# Editing an antibody against an AlpA family phage regulatory protein

The target, a bacterial AlpA family phage regulatory protein: MGTETDRIVRESERAQITGRSASQWRRDEAAGNAPLRVRLGAKAVGWKLSELLNWVSSRQSVTVIPGVPYTGKKRGRPAKNHTAAA

The starting antibody Fv, numbered sequentially along each chain: VH: EVQLVESGGGVVQPGGSLRLSCAASGFTFSDAQMHWVRQAPGKGLEWVSVINGNGSNTYYADSVKGRFSISRDDSKNSLYLQMNSLRTEDTALYYCAKRGPDRGDDDDDDLNALDVWGQGTTVTVSS VL: QSVLTQPPSASGTPGQRVTISCSGSSSIIGLRFINWYQQLPGTAPKLLIYSDSNRPSGVPDRFSGSKSGTSASLAISGLQSEDEADYYCAAFDSNRYVVFGGGTKLTVL

Predicted starting complex, target first:
């Protein structure tokens, strides 16, 4: 069984992995609820993939699907993060 | 303007208790990670404890685990440090400090810094 | 081991350039962001340098930060008497806590 090698993830891939917009992620970082940035160069930053995946796995599944009452029961996949009006 | 004002320091005997407060203004307190940092007389800065924003996750330096409890009341914009079983080595100036700004500015690298500090409140533990 | 090491003291004369070092592991110095705090006598610490080399608004450009390998440096050019203070390097080691250097007392002679 192979183990995925850790790597540094940049902003666009970070957004894909976490599902958080840049402004949401900035708030998560300021609150201490996101992994620390690592420095890649003079003005380049990123995140360790392993720390992002750990962040994802530690999320508590509390999903509100617009127009559907939440019962506390989990389904196999998390609900999409969007509004019903979309 | 961001401000942090500590209070609740005093003189107490070993084994005693004190509760420190930090009143915050000028930022969205509920979104901010908040820290306590102390400085013994003539000594350097020592990190004590942290509480995350938007939740209740807390962490402590080994020297204070089990004796100190950090908390927040977001409705009052207030941070607290409950200090129990105090020892003489807990004598210090206690600062509250804020992790970098919650402004959504993508160029703001100071998210990895304590950008605002209070003036501190003095705790003296002596018999 | 998350330790930041600074010389306990430094000195210079007005107008001189002085540097204060901060040593640590590559995991702290190389991958994290080094901050510097200035503590004037009798006052709270103030953020002086963040993210290795950036100055907050209001900090004069004669203060500069840099790092290379396992060492970070604070440089003060055009030294002035009001620069006499304690200087601390620091870094978030994780999203949970901050590591401080032991501090450097700068004396302006």
């Amino acid at each position: 069984m192979g183990t995925e090698t850790d790597r540094i993830v940049r902003e666009s891939e970070r957004a894909q992995i976490t599902g958080r917009s840049a402004s949401q992620w900035r708030r998560d970082e300021a609150a201490g609820n996101a992994p620390l940035r690592v420095r890649l160069g003079a003005k380049a930053v990123g995140w360790k993939l392993s720390e992002l995946l750990n962040w994802v796995s530690s999320r508590q599944s509390v999903t509100v699907i617009p127009g559907v009452p939440y019962t506390g029961k989990k389904r196999g996949r998390p609900a999409k993060n969007h509004t019903a009006a979309a | 303007e961001v401000q942090l004002v500590e209070s609740g320091g005093g003189v107490v005997q070993p084994g005693g208790s004190l509760r420190l407060s930090c009143a915050a203004s000028g930022f969205t307190f509920s979104d901010a990670q908040m820290h306590w940092v102390r400085q013994a007389p003539g000594k350097g800065l020592e990190w004590v404890s942290v509480i995350n924003g938007n939740g209740s996750n807390t962490y402590y330096a080994d020297s204070v685990k089990g004796r100190f409890s950090i908390s927040r009341d977001d409705s009052k914009n207030s941070l607290y440090l409950q200090m129990n079983s105090l020892r003489t080595e807990d004598t210090a100036l206690y600062y509250c400090a804020k992790r970098g700004p919650d402004r959504g500015d993508d160029d703001d690298d100071d998210l990895n810094a304590l950008d605002v500090w209070g003036q501190g409140t003095t705790v003296t533990v002596s018999s | 081991q998350s330790v930041l090491t600074q010389p306990p003291s430094a000195s210079g004369t007005p107008g001189q350039r002085v540097t204060i070092s901060c040593s640590g592991s590559s995991s702290i110095i190389g991958l994290r962001f080094i901050n510097w705090y200035q503590q004037l006598p009798g006052t709270a610490p103030k953020l002086l340098i963040y993210s290795d080399s950036n100055r907050p608004s209001g900090v004069p450009d004669r203060f500069s930060g840099s790092k290379s390998g396992t060492s970070a440096s604070l440089a003060i050019s055009g030294l002035q008497s009001e620069d006499e203070a304690d200087y601390y390097c620091a870094a978030f080691d994780s999203n949970r806590y901050v590591v401080f250097g032991g501090g450097t007392k700068l004396t302006v002679l």

All structures and binding outcomes here are computed predictions, with no measurements behind them.

## Trial 1

Light-chain R32, in CDR-L1, rests against target L36 and forms a salt bridge with E51. In CDR-L3, S94 grazes L36, while N95 contacts it and hydrogen-bonds to the target backbone at G32 and A34. How does light-chain R32G/S94T/N95A compare with the parent, meaning the best design so far?

Prediction: A large loss, with no reliable binding pose. Removing the long, positive side chain of R32 is a plausible cause, though three positions change together.

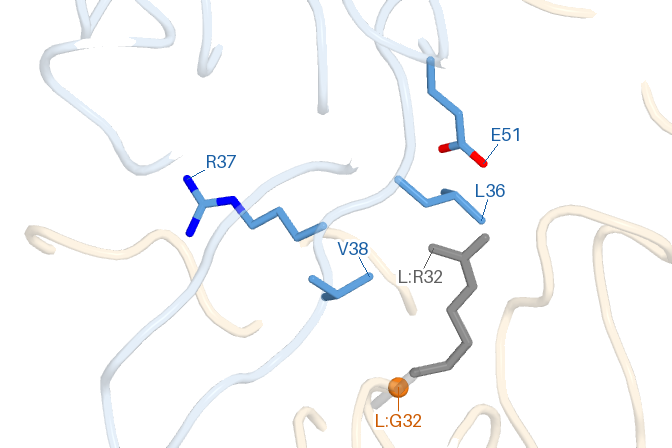
Light-chain R32G near target L36, R37, V38 and E51, with the old side chain gray, the new one orange and target residues blue. Here and below, any dashes link polar atoms that lie close in one sampled model; the discussion ignores those that don't recur across predictions.

## Trial 2

Light-chain F33 lies against target R37, V38, R39 and V45, a largely strand-formed patch. Heavy-chain N54 only brushes target A31 and N33, and heavy-chain D108 brushes R26. What follows from heavy-chain N54S/D108I with light-chain F33L?

Prediction: The modelled interface deteriorates sharply, leaving no dependable pose. F33 has the most contact to lose, and leucine may be unable to cover the patch as a flat ring does.

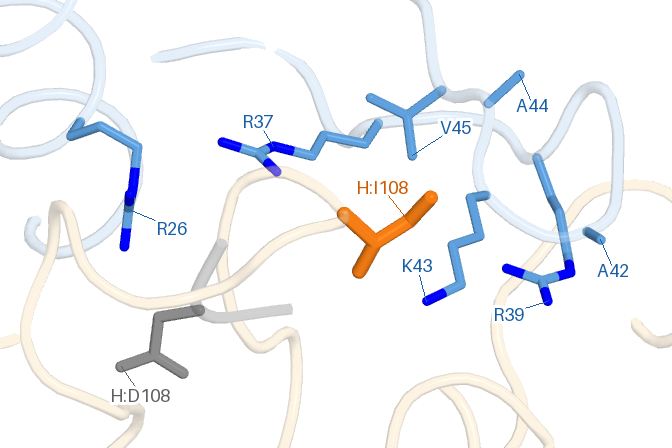
Heavy-chain D108I, overlaid on the parent's pose near target R26, R37, K43 and V45.

## Trial 3

Light-chain D52, in CDR-L2, forms a salt bridge with target R39. In CDR-H3, heavy-chain R99 skims target E29, A30, G32 and L36, and G104 skims R26. What does heavy-chain R99L/G104S with light-chain D52W do?

Prediction: The loss is severe, and the complex cannot be placed with confidence. Tryptophan replaces the charge partner of R39 with neutral bulk, which may be responsible, but so may the heavy-chain edits.

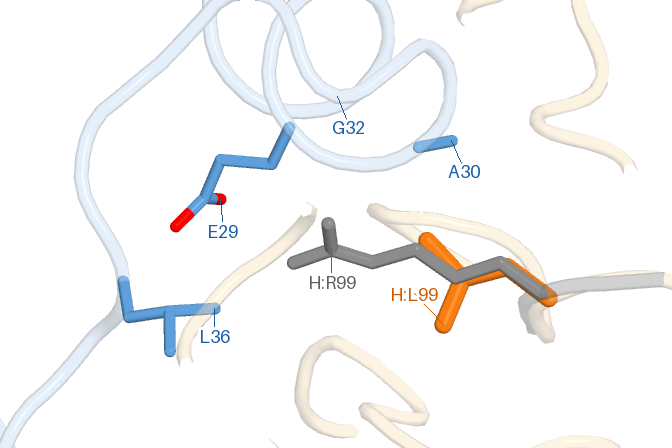
Heavy-chain R99L, overlaid on the parent's pose near target E29, A30, G32 and L36.

## Trial 4

Heavy-chain D31 makes a backbone hydrogen bond with target A31. Heavy-chain N52, in CDR-H2, lies against target G32 and hydrogen-bonds to its backbone and to N33. Light-chain R32 pairs with target E51. How does heavy-chain D31M/N52T with light-chain R32Y fare?

Prediction: Another large loss, without a trustworthy pose. Threonine may not reach the partners of the asparagine amide, and tyrosine lacks arginine's charge, so both chains may lose their hold.

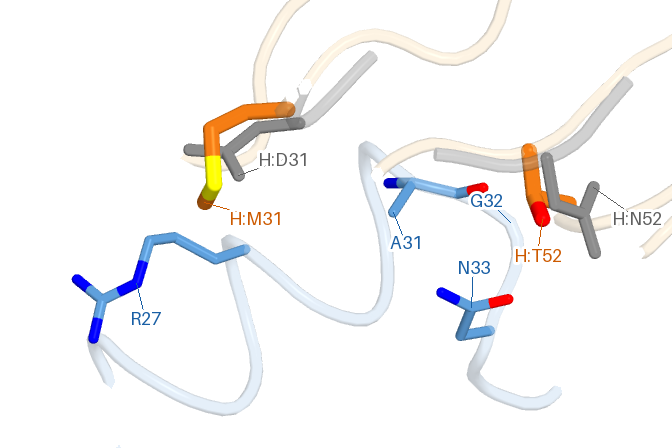
Heavy-chain N52T and D31M, overlaid on the parent's pose near target R27, A31, G32 and N33.

## Trial 5

Light-chain G30 sits at the fringe of target R39, the salt-bridge partner of light-chain D52, and S94 is at the fringe of L36. What is the effect of light-chain G30E/D52N/S94K?

Prediction: The modelled interface deteriorates. Light-chain N52 and E30 only graze target R39, and K94 stays peripheral. Heavy-chain D108 gains contact with target V45, and light-chain K67 no longer sits close to the like-charged R39. These changes apparently do not make up for the missing salt bridge.

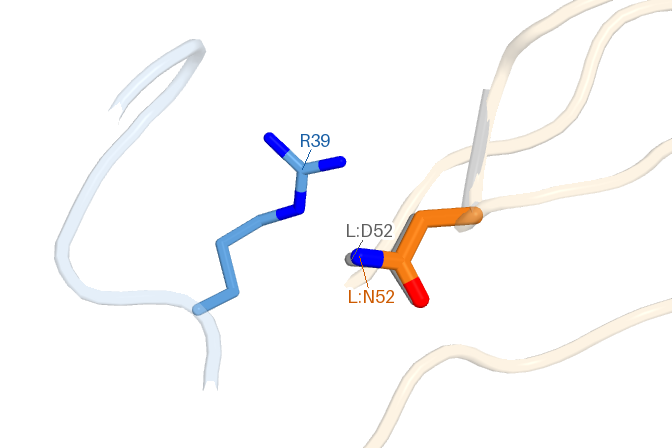
Light-chain D52N beside target R39.

## Trial 6

Heavy-chain A32, in CDR-H1, makes only glancing contact with the helical target residues A30 and A31. Light-chain S94 and N95 sit by target L36, with N95 bonding to the backbone of G32 and A34. Where does heavy-chain A32F with light-chain S94T/N95A lead?

Prediction: A gain, and this design becomes the parent. The pose shifts, and heavy-chain F32 settles against target A30, whose small side chain plausibly leaves room for a ring. Light-chain A95 keeps the L36 contact without the hydrogen bonds, and T94 remains marginal. No single edit can be credited, but the same light-chain pair appears in Trial 1, which points to R32G as the likely problem there.

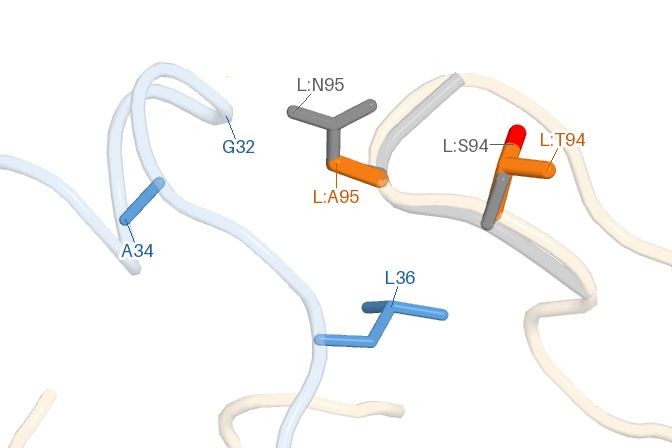
Light-chain N95A and S94T near target G32, A34 and L36, with the old binder overlaid on the new pose.

## Trial 7

Heavy-chain D31 bonds backbone to backbone with target A31, F32 covers target A30, and D102 has no lasting contact. What comes of heavy-chain D31R/F32N/D102P?

Prediction: The result is a loss. In a shifted pose, heavy-chain R31 keeps the backbone bond but brings positive charge near target R27. N32 only brushes the target alanines, and P102 stays clear. Repulsion and reduced nonpolar contact may both contribute.

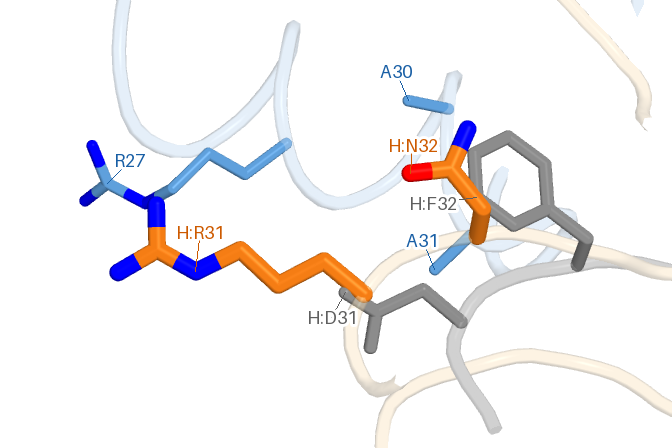
Heavy-chain D31R and F32N near target R27, A30 and A31.

## Trial 8

Heavy-chain D109 lightly touches target R37, heavy-chain N112 grazes L36 and R37, and light-chain T94 grazes L36. How does the complex respond to heavy-chain D109E/N112F with light-chain T94N?

Prediction: The modelled interface deteriorates greatly. The pose moves, heavy-chain F112 presses against target E29 and R37, and E109 has no steady contact. Heavy-chain D110 gains a salt bridge with target R26 and contact with R37 but nears the like-charged E29, while L111 leaves E29 and A30. The ring may rearrange CDR-H3 unfavorably, though the contacts do not clearly explain so large a loss.

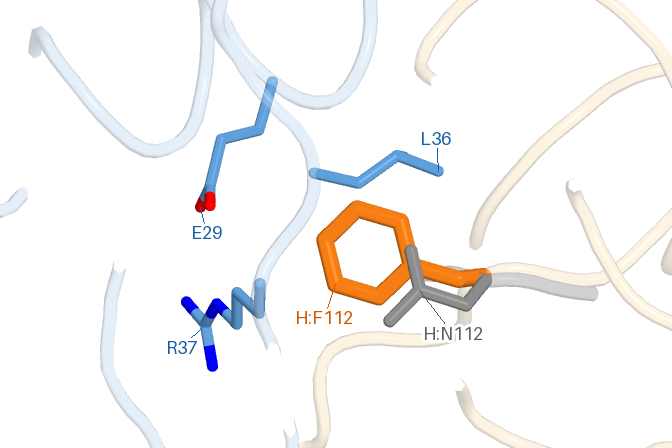
Heavy-chain N112F near target E29, L36 and R37.

## Trial 9

Heavy-chain N57, in CDR-H2, has no consistent contact with the target. Does heavy-chain N57K alone change anything?

Prediction: The modelled interface improves, and K57 joins the parent. The lysine makes no steady contact either, but the pose shifts and heavy-chain L111 comes away from target E29 and A30. The gain belongs to this edit, yet the contacts do not explain it.

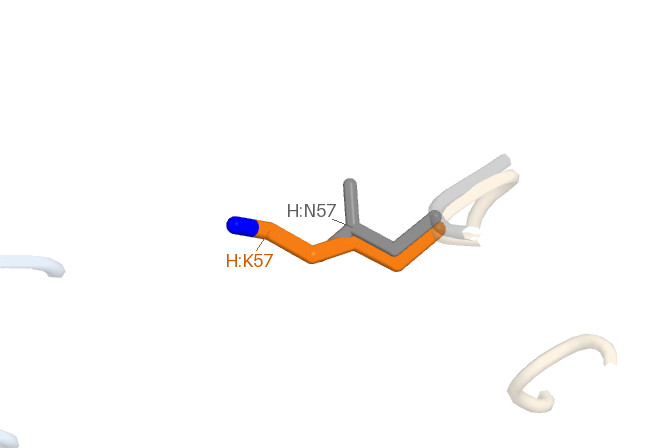
Heavy-chain N57K, with the old binder overlaid on the new pose and no target residue close enough to draw.

## Trial 10

Heavy-chain F32 rests on target A30, heavy-chain R103 has no stable contact, and light-chain D52 pairs with target R39. What happens with heavy-chain F32D/R103D and light-chain D52N?

Prediction: A heavy loss, with no credible pose. Aspartate is a poor match for an alanine methyl group, and neutral asparagine cannot form the salt bridge. Both changes echo earlier losses and may add up here.

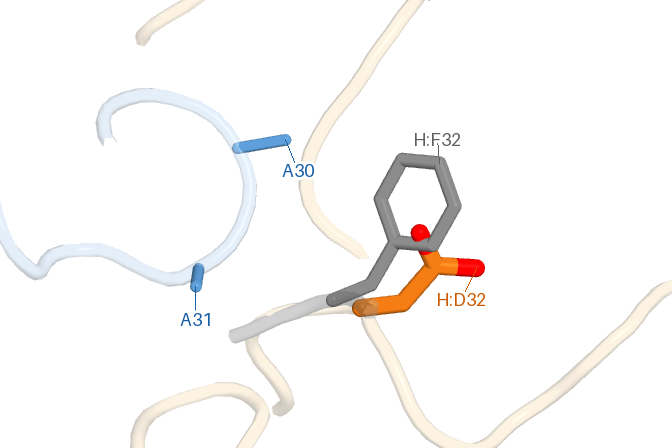
Heavy-chain F32D, overlaid on the parent's pose near target A30 and A31.

## Trial 11

Heavy-chain N52 fits against target A31 and G32 and hydrogen-bonds with G32 and N33. Heavy-chain R99 now leans on target A30, and light-chain S51 has a backbone hydrogen bond to R39. How does heavy-chain N52H/R99N with light-chain S51W compare?

Prediction: No convincing pose emerges, and the loss is large. Histidine and tryptophan may crowd closely bonded sites, while asparagine may be too short to replace R99. Their effects cannot be separated.

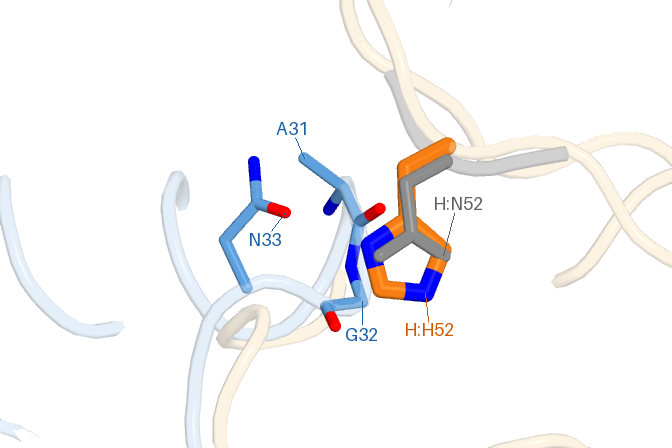
Heavy-chain N52H, overlaid on the parent's pose near target A31, G32 and N33.

## Trial 12

Heavy-chain F32 contacts target A30, and N54 skims target A31 and N33. Light-chain L31 bonds backbone to backbone with target R39. What does heavy-chain F32A/N54D with light-chain L31V bring?

Prediction: The modelled interface deteriorates badly. Light-chain V31 keeps its bond and adds contact with target V38, but heavy-chain A32 hardly reaches A30 and D54 only grazes N33. As the pose shifts, heavy-chain N52 and G53 lose bonds to the target loop, and K57 approaches the like-charged target R59. Removing the ring is a plausible cause, since every design that replaces heavy-chain F32 fares worse.

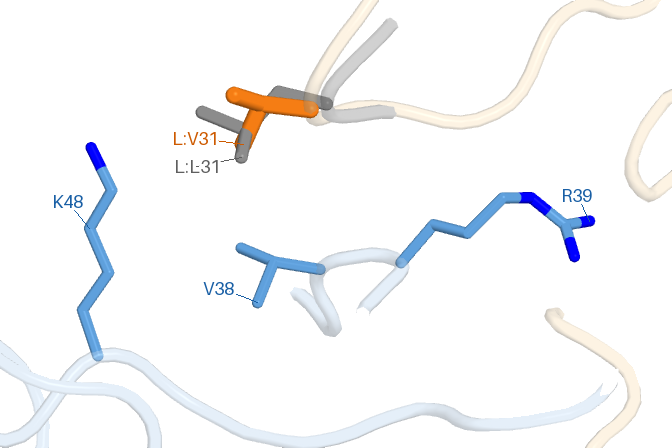
Light-chain L31V near target V38, R39 and K48.

## Trial 13

In the current parent, light-chain R32 lies against target L36 and hydrogen-bonds to the R37 backbone. Light-chain D93 brushes L36, and heavy-chain D102 makes no steady contact. What results from heavy-chain D102M with light-chain R32K/D93N?

Prediction: Essentially no change, so the parent stays. Light-chain K32 loses the hydrogen bond but contacts target L36 and V38, while the other edited residues remain peripheral. In a shifted pose, heavy-chain L111 gains contact with target E29, A30 and R37, as R99 loses A30 and D109 loses its R37 bond. Lysine may be tolerated because it remains long and positive.

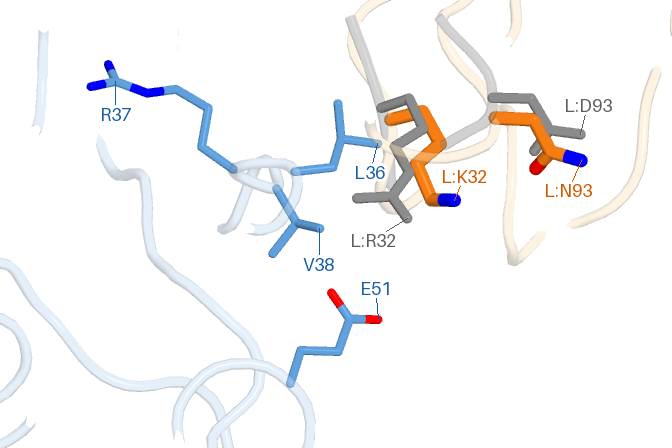
Light-chain R32K and D93N near target L36, R37, V38 and E51.

## Trial 14

Heavy-chain G53, in CDR-H2, uses its backbone to hydrogen-bond with target A31 and N33. What does the added methyl group of heavy-chain G53A do?

Prediction: This one edit brings a large loss. Alanine touches target A31 and keeps the backbone bond there, but the N33 bond goes. Heavy-chain D31 loses its bond with A31, and Q33 and N52 lose their contact with it. The methyl group probably acts as a wedge where glycine allows a close approach.

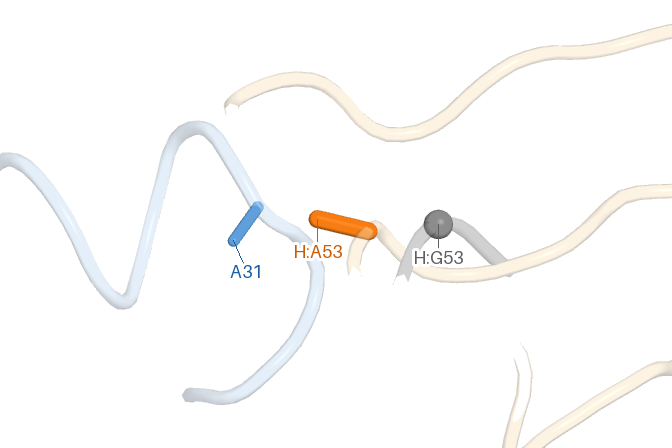
Heavy-chain G53A beside target A31.

## Trial 15

Heavy-chain D105 now has no steady contact, D109 makes a backbone hydrogen bond to target R37, and light-chain F33 spans target R37, V38, R39 and V45. How does heavy-chain D105Q/D109Y with light-chain F33I turn out?

Prediction: A steep loss. Heavy-chain Y109 keeps the bond, lies against target R26 and R37, and bonds to the R26 backbone, while Q105 stays clear. Light-chain I33, however, retains only R39. With the pose shifted, heavy-chain L111 regains target E29 and A30, but R99 leaves A30 and light-chain R32 loses its R37 bond. Together with Trial 2, this suggests that branched aliphatic side chains substitute poorly for the F33 ring.

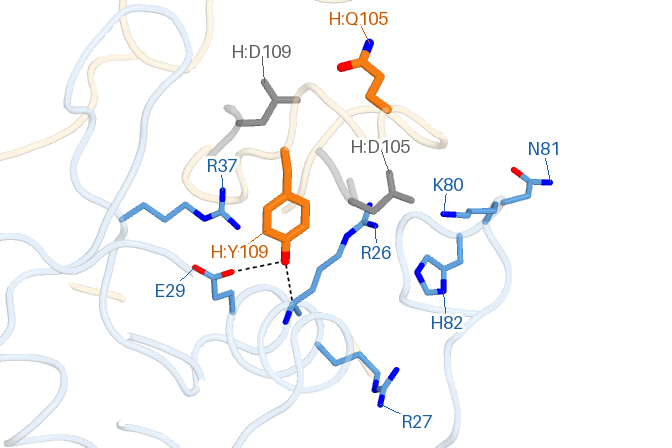
Heavy-chain D109Y and D105Q near target R26, R27, E29 and R37.

## Trial 16

Heavy-chain R99, at the base of CDR-H3, rests against target A30. What is the effect of heavy-chain R99K, which keeps the charge?

Prediction: The modelled interface deteriorates. Lysine hydrogen-bonds to the backbone of target E29 instead of lying against A30, and heavy-chain N52 loses contact with A31. Charge alone seems insufficient: arginine's reach and flat tip may matter, consistent with the losses involving leucine and asparagine here.

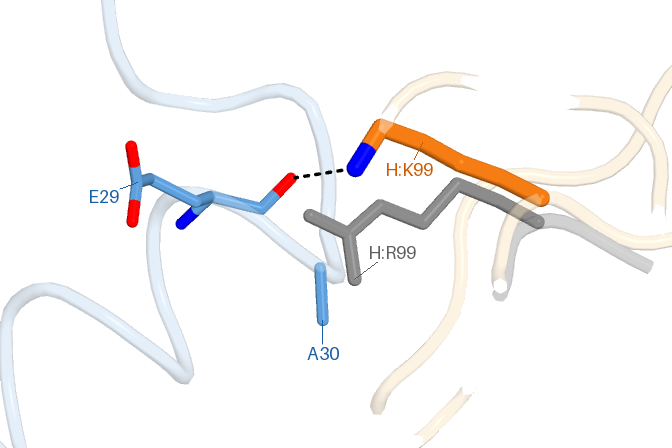
Heavy-chain R99K near target E29 and A30.

## Trial 17

Heavy-chain Q33 bonds backbone to backbone with target A30 and lies against A31 and G32. Heavy-chain N54 grazes target A31 and N33, and D109 has a backbone bond to R37. What follows from heavy-chain Q33S/N54D/D109K?

Prediction: A gain, and all three edits pass into the parent. S33 and K109 keep their backbone bonds, though S33 gives up the other contacts and D54 has no steady partner. Heavy-chain N52 and G53 lose some of their hold on target A31 to N33. Meanwhile heavy-chain D106 forms a salt bridge with target R26, despite nearing E29. A rearranged CDR-H3 may explain the gain, but no edit is isolated.

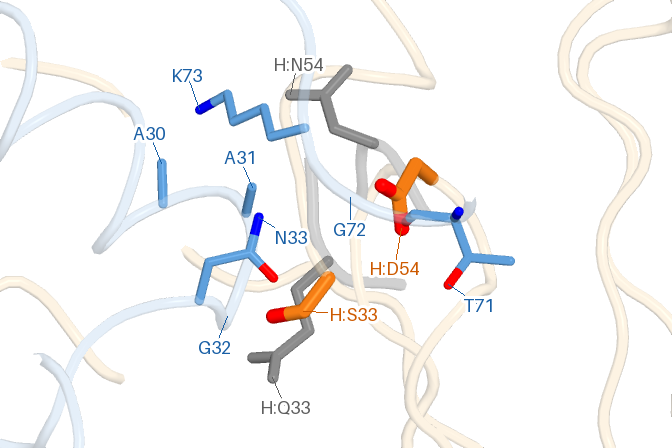
Heavy-chain Q33S and N54D near target A30, A31, G32 and N33.

## Trial 18

Light-chain R32 now bonds to the backbone of target R37 and forms a salt bridge with E51, while sitting near the positive K48. How does the charge reversal light-chain R32D fare?

Prediction: The loss is large, and no reliable pose remains. Although aspartate might suit target K48, it probably repels E51 and cannot reproduce arginine's reach. This fits the losses involving glycine and tyrosine, and the tolerance of lysine.

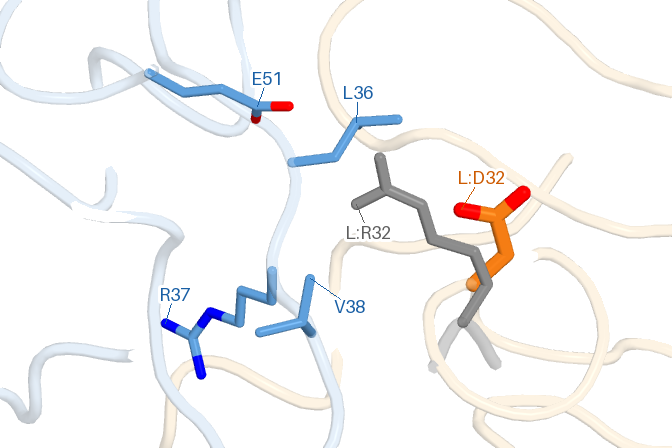
Light-chain R32D, overlaid on the parent's pose near target L36, R37, V38 and E51.

## The resulting design

The best design comes from Trial 17 and carries heavy-chain A32F/Q33S/N54D/N57K/D109K and light-chain S94T/N95A. Its interface is confidently modelled and represents a large predicted gain over the start.

Its sequence: VH: EVQLVESGGGVVQPGGSLRLSCAASGFTFSDFSMHWVRQAPGKGLEWVSVINGDGSKTYYADSVKGRFSISRDDSKNSLYLQMNSLRTEDTALYYCAKRGPDRGDDDDKDLNALDVWGQGTTVTVSS VL: QSVLTQPPSASGTPGQRVTISCSGSSSIIGLRFINWYQQLPGTAPKLLIYSDSNRPSGVPDRFSGSKSGTSASLAISGLQSEDEADYYCAAFDTARYVVFGGGTKLTVL

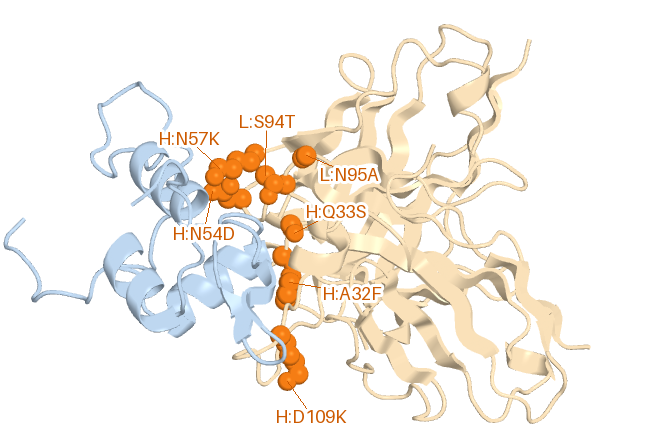
The final complex, with the target pale blue, the binder pale orange and side chains that differ from the start shown as orange spheres.

## What this target wants from a binder

Around target A30 to N33, the predictions favor a close approach, with backbone bonds from heavy-chain positions 31, 33 and 53. Single edits support glycine at heavy-chain 53 and arginine at 99, as well as lysine at 57 for unexplained reasons. Combined edits suggest a ring at heavy-chain 32 and asparagine at 52.

Along target L36 to R39, they favor a long, positive side chain at light-chain 32, near E51. Less directly, they support phenylalanine at light-chain 33 and aspartate at 52, facing R39. Light-chain L31 adds a backbone bond to R39, F92 covers L36, and heavy-chain D106 pairs with target R26 and R37.

The predictions argue against adding bulk at heavy-chain 53, reversing the charge at light-chain 32, giving up either aromatic ring, or neutralizing the partner of target R39. New contacts offer little predicted benefit when they displace these central ones.